User: The target is the Rho-GAP domain of human Rho GTPase-activating protein 12.

Target sequence: SNLANLCQRENGTVPKFVKLCIEHVEEHGLDIDGIYRVSGNLAVIQKLRFAVNHDEKLDLNDSKWEDIHVITGALKMFFRELPEPLFTFNHFNDFVNAIKQEPRQRVAAVKDLIRQLPKPNQDTMQILFRHLRRVIENGEKNRMTYQSIAIVFGPTLLKPEKETGNIAVHTVYQNQIVELILLELSSIF

Starting minibinder: QNFLYEDSELEFEVREKFLNAAQEYLKLKEKLDEEGKEELDKVFEKAIREIEKLLRENGGEMTEEVAEKAKKILDDAIRDLKAIQ

Predicted starting complex, target first:
């Protein structure tokens, strides 16, 4: 289901699964080498996604989910599988145009665009990016950087509706947009 | 399979190399005339097709061997892009 409908059914603006995963990673995963970059076992990730999708009572501390890379993998899968990406199809080119502006104007342009997104997108984006910034701030232990997080999340969060045009251009700008938001988090949110 | 959207550490390494190649492609494209831009596009598109073929021949699976071959394809592409000028 799309983000807005999911959030409406849950009576909130951030999916419960997203909050649960983030809470778990902040409690158990901020010092784990390669967090978000390392992959968990795909079959176990899919089992976790199935359990969530069938409204099974979920306890991320259960031994079935002991590999934290399953939890981050399921979170990445959640965003990848949204019918429309977090940044939306309609605004993809707008975000590209914003990042292409002069450095002094990029932050305001990106902030304005984020404010135009539906409330569930804004709130989910805020909690996710604040979390990813905390991961980066623990980089001395986990070795994740602004660039490595942007590589993981750029194409996951920003996609054009049709893969026409220059794939190289899209890849560079996807990365730059995510990296800018991480670097300028307090200005944007 | 679109290797840019997969989720393994090997896919991360290929994605990182692809980002580097894409950055070089864009940098060079700004400097070239239309004929040079067409050559640049051909080199980059060839690299993408080779990686897609490599993945198809391996069932879409990014094994260690496939990742190393994909990274070499991208390294060769960077070299070839630079040679156009």
């Amino acid at each position: 289901s799309n983000l807005a409908n999911l959030c409406q059914r849950e009576n909130g603006t951030v999916p419960k699964f997203v909050k649960l995963c983030i809470e778990h990673v902040e409690e158990h995963g901020l010092d784990i080498d390669g967090i978000y970059r390392v992959s968990g076992n795909l079959a176990v990730i899919q089992k976790l996604r199935f359990a969530v999708n069938h409204d099974e009572k979920l306890d991320l501390n259960d031994s079935k989910w002991e590999d934290i890379h399953v939890i981050t993998g399921a979170l990445k899968m959640f965003f990848r599988e949204l019918p429309e990406p977090l940044f939306t199809f309609n605004h993809f080119n707008d975000f590209v145009n914003a990042i292409k502006q002069e450095p002094r104007q990029r932050v305001a342009a990106v902030k304005d665009l984020i404010r135009q997104l539906p409330k569930p997108n804004q709130d989910t984006m805020q909690i996710l990016f604040r979390h990813l910034r905390r991961v980066i701030e623990n980089g001395e232990k986990n070795r994740m950087t602004y660039q490595s997080i942007a590589i993981v999340f750029g194409p996951t969060l920003l996609k054009p509706e049709k893969e026409t045009g220059n794939i190289a251009v899209h890849t560079v700008y996807q990365n730059q947009i995510v990296e800018l938001i991480l670097l300028e988090l307090s200005s944007i949110f | 399979q679109n290797f840019l959207y997969e989720d393994s550490e090997l896919e991360f390494e290929v994605r990182e190399k692809f980002l580097n190649a894409a950055q070089e492609y864009l940098k060079l494209k700004e400097k070239l005339d239309e004929e040079g831009k067409e050559e640049l596009d051909k080199v980059f598109e060839k690299a993408i097709r080779e990686i897609e073929k490599l993945l198809r021949e391996n069932g879409g699976e990014m094994t260690e061997e496939v990742a190393e071959k994909a990274k070499k394809i991208l390294d060769d592409a960077i070299r070839d892009l630079k040679a156009i000028q």

Reply: All structures and effects on binding here are a prediction model's presumably reasonable guesses, not measurements.

User: What does the binder mutation L74F do in the first round?

Reply: It is predicted to be neutral, so the starting design remains the current lead. Neither leucine nor phenylalanine at this helix 3 position makes lasting contact with the target, so the ring has nothing to grip there.

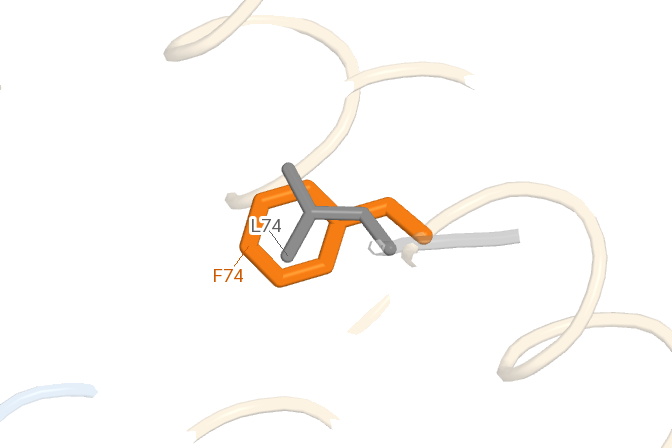
L74F, with no target residue near enough to draw; close-ups show the old side chain in gray, the new in orange and target residues in blue. These views use one predicted model apiece and draw its polar contacts as dashes; the text follows the consensus of the predictions, so the two can differ.

User: What about F44L/E45K?

Reply: The pair is predicted to be beneficial and is carried forward. On binder helix 2, Leu44 rests against target Ala168 as phenylalanine did, while position 45 has no stable target partner with either charge. Binder Leu26 also moves from target Val169 to Tyr173. The smaller leucine may let the helices settle better, but neither mutation can be credited alone.

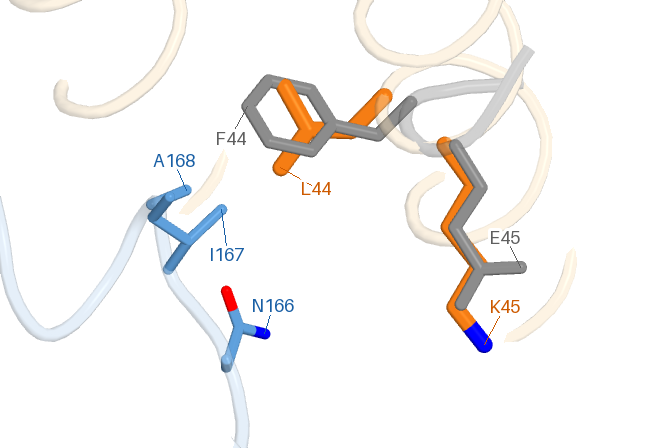
F44L/E45K, with target Asn166, Ile167 and Ala168.

User: And E6W?

Reply: This round is computed to be neutral, and the current lead stands. Glu6, in the binder's N-terminal loop, only grazes target Arg80, and tryptophan finds no consistent partner for its large ring.

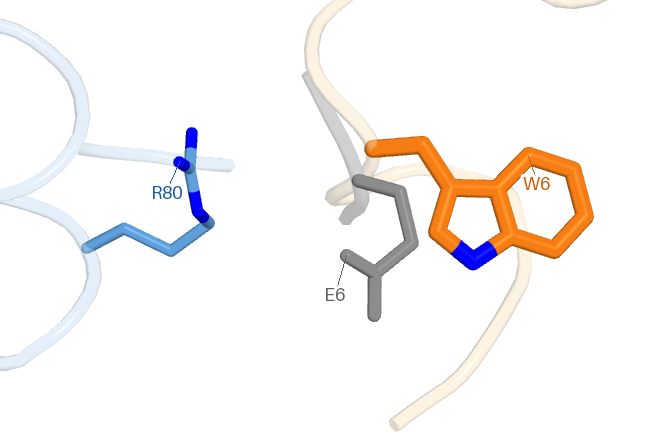
E6W, with target Arg80.

User: How does N2Y/S8T fare?

Reply: It is computed to be slightly favorable, and both loop mutations join the current lead. Binder position 2 makes no persistent contact before or after. Ser8 brushes target Ser39, whereas Thr8 hydrogen-bonds to it through the binder backbone. That may steady the loop, though a contribution from Tyr2 cannot be excluded.

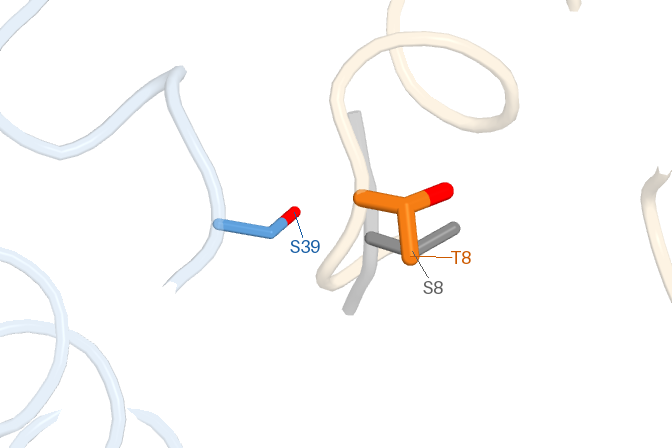
S8T, with target Ser39.

User: What happens with E52D?

Reply: The predicted effect is neutral, so Glu52 stays. The mutation shortens an acidic side chain on binder helix 2, and neither version engages the target.

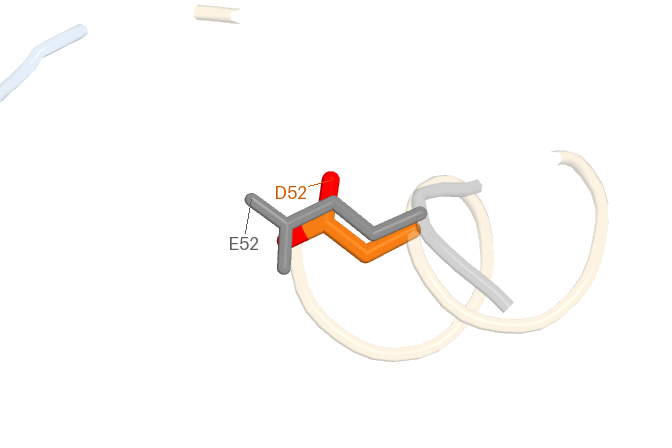
E52D, with no target residue close enough to draw.

User: What does T8G do?

Reply: It is predicted to be slightly beneficial and is kept. Gly8 gives up the backbone hydrogen bond and only skims target Arg37 and Ser39. Binder Asp7 now hydrogen-bonds to Ser39 instead, and trades a salt bridge with target Arg80 for one with Lys76. Glycine's backbone freedom may help the neighboring aspartate reach these polar partners.

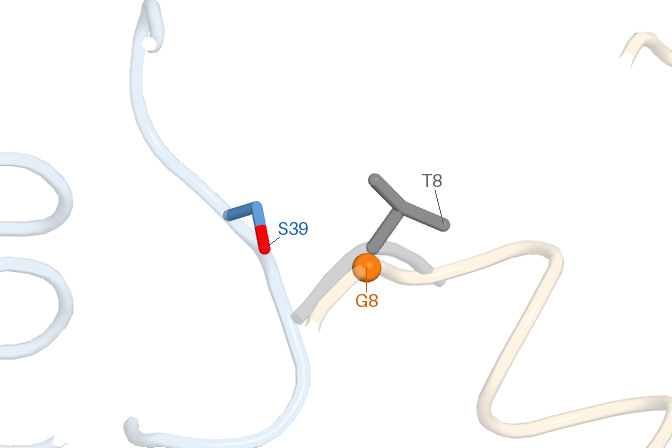
T8G, with target Ser39.

User: And F18Q?

Reply: This mutation is predicted to be deleterious, so the current lead keeps Phe18. On binder helix 1, its ring lies against target Ala168 and Thr171, while glutamine retains only Thr171. Binder Ala22 also loses target Ala168, and binder Leu4 leaves target Ile167. A polar amide probably covers this largely nonpolar patch less well than the ring does.

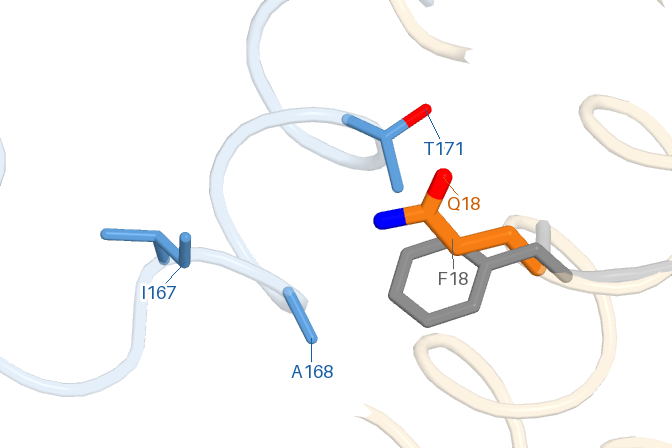
F18Q, with target Ile167, Ala168 and Thr171.

User: What comes of I78V?

Reply: It is computed to be neutral and is not retained. Neither side chain at this helix 3 site holds a target contact. Some binder contacts rearrange elsewhere, with no evident net gain.

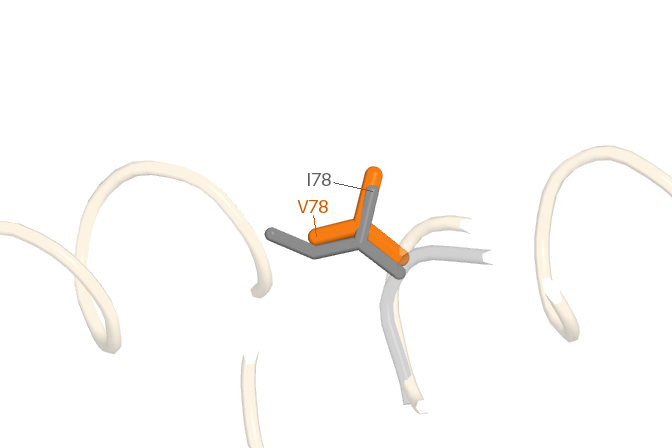
I78V, with no target residue within drawing distance.

User: How about R15Y?

Reply: The prediction is neutral, leaving Arg15 in place on binder helix 1. Arginine leans on target Ile151 and hydrogen-bonds to its backbone. Tyrosine loses that bond but spreads across target Ile151, Pro155 and Thr171, so broader packing may offset the loss.

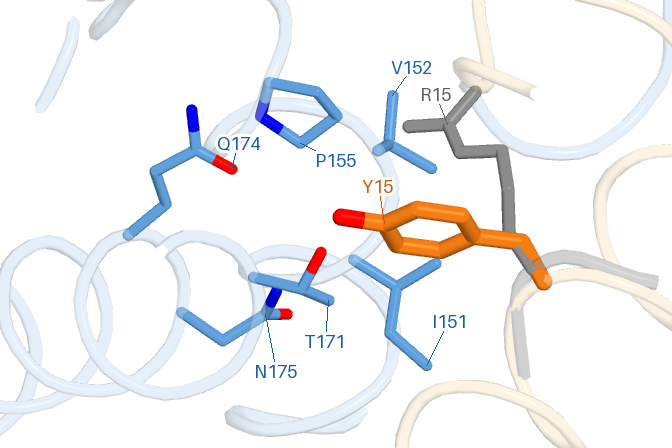
R15Y, with target residues including Ile151, Pro155 and Thr171.

User: And R15M at the same position?

Reply: It too is predicted to be neutral, and the current lead is unchanged. Methionine keeps the contact with target Ile151 without the hydrogen bond. Since all three side chains touch Ile151 and fare alike, the bond appears dispensable.

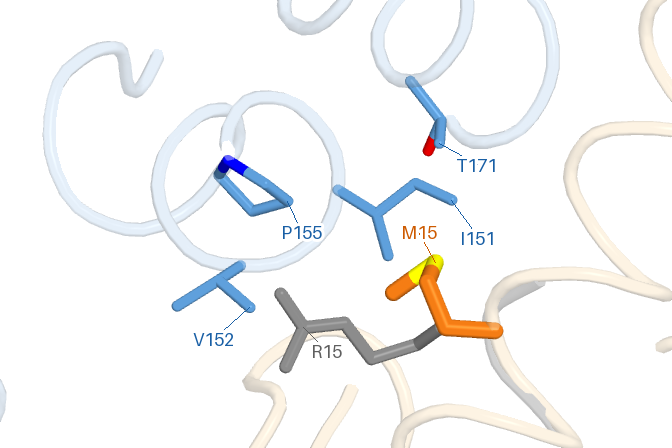
R15M, with target Ile151, Val152, Pro155 and Thr171.

User: What does F18Q/Y25F give?

Reply: The combination is computed to be unfavorable and is dropped. Binder Gln18 loses target Ala168 and scarcely reaches Thr171. Further along helix 1, Tyr25 touches and hydrogen-bonds to target Asn166, whereas Phe25, lacking the hydroxyl, meets target Val169. The binder shifts position, and its Tyr5 comes away from target Pro155 and Lys159. F18Q is already unfavorable alone, so Y25F need not be to blame.

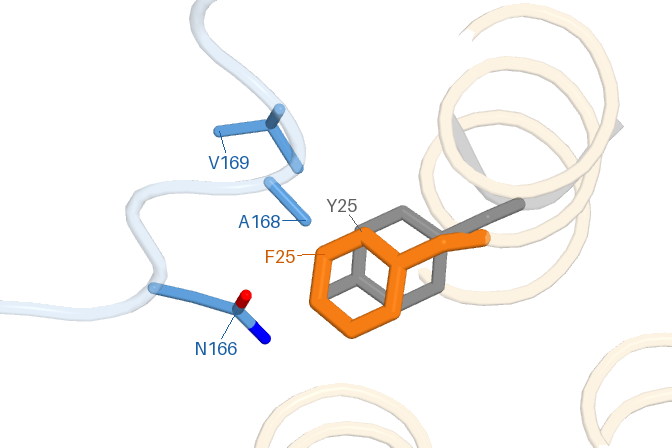
Y25F, with target Asn166, Ala168 and Val169.

User: What about L26V?

Reply: This is predicted to be neutral, so Leu26 remains on binder helix 1. Leucine sits against target Val172 and Tyr173, and valine against Val169 and Val172. This hydrophobic surface seems to accept either.

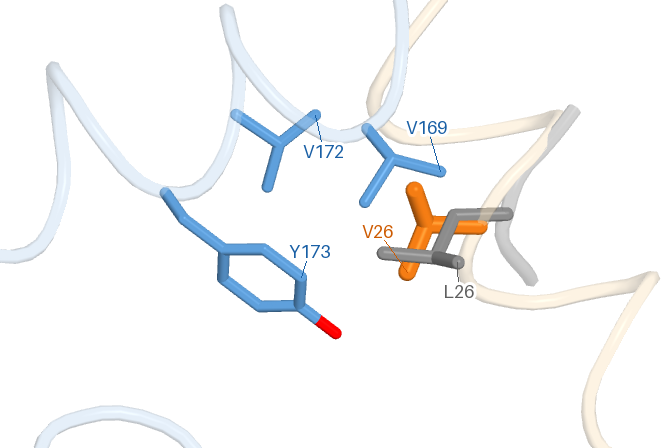
L26V, with target Val169, Val172 and Tyr173.

User: How does A22G turn out?

Reply: It is computed to be slightly favorable and enters the current lead. Alanine on binder helix 1 presses against target Ala168, while glycine only lightly meets Ala168, Val169 and Val172. Binder Arg15, Gln23 and Tyr25 gain contacts with target Pro155, Val172 and Val169, respectively, although binder Phe18 loses target Thr171 and Tyr25 loses its hydrogen bond to target Asn166. Glycine usually destabilizes helices, but removing the methyl may let its neighbors fit more closely.

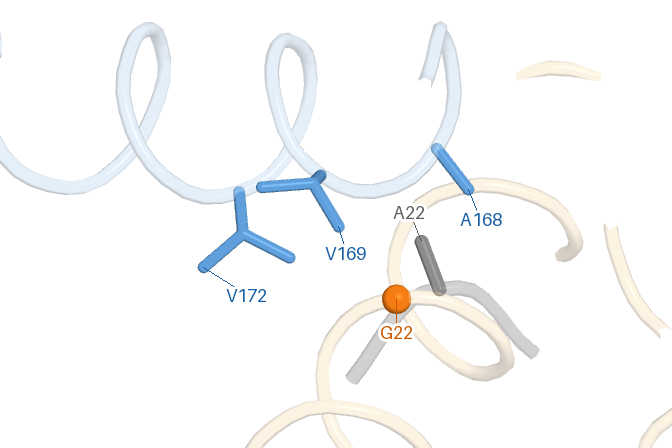
A22G, with target Ala168, Val169 and Val172.

User: And F12L?

Reply: The round is predicted to be neutral, and Phe12 is retained on binder helix 1. Its ring spans target Arg37, Ser148, Ile151 and Val152, whereas leucine reaches only Arg37 and Val152. The contacts do not explain why this costs so little.

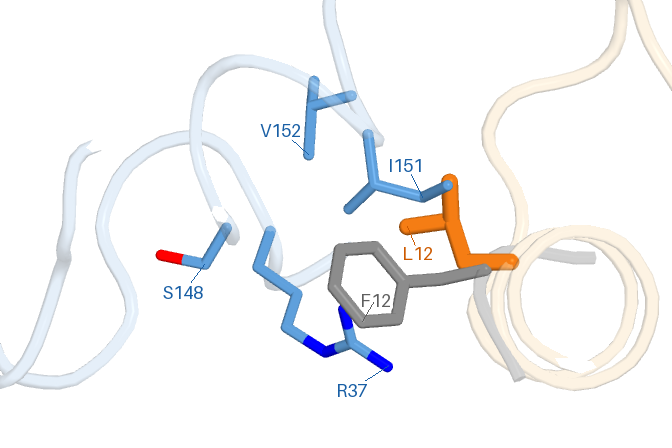
F12L, with target Arg37, Ser148, Ile151 and Val152.

User: Which design is best overall?

Reply: The current lead, carrying N2Y/S8G/A22G/F44L/E45K, is computed to be far more favorable than the start, with a confidently predicted interface.

Final sequence: QYFLYEDGELEFEVREKFLNAGQEYLKLKEKLDEEGKEELDKVLKKAIREIEKLLRENGGEMTEEVAEKAKKILDDAIRDLKAIQ

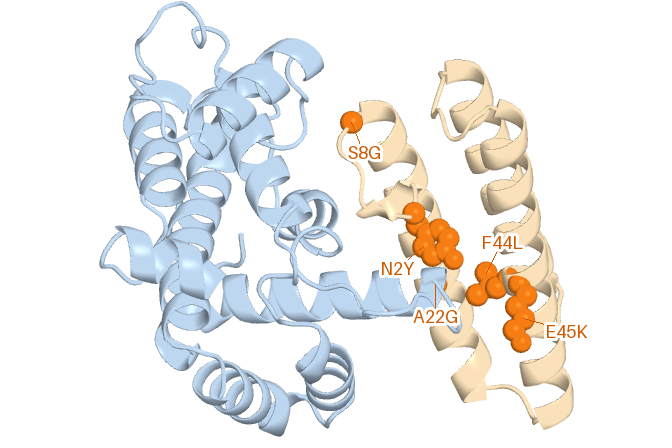
The final complex, with the target pale blue, the binder pale orange and side chains that differ from the start as orange spheres.

User: What does this target want from a binder?

Reply: The predictions favor a largely hydrophobic face on helix 1. Binder Phe12 and Leu19 cover the region around target Ile151, Phe18 meets target Ala168, and Leu19, Tyr25 and Leu26 line the target stretch from Val169 to Asn175. From helix 2, Leu44 and Ile48 add packing around target Ile167 and Ala168.

In the binder's loop, Leu4 meets target Ile167 and Tyr5 meets target Pro155, Lys159 and Glu163. Acidic binder residues Asp7 and Glu9 pair with target Lys76 and Arg37, though no round tests these four positions directly.

The predictions slightly favor glycine at binder positions 8 and 22, and favor Leu44 together with Lys45. They tolerate leucine at 12, tyrosine or methionine at 15 and valine at 26, while the mutations at 6, 52, 74 and 78 offer no computed gain. The clearest thing to avoid is trading the nonpolar ring of Phe18 for polar glutamine.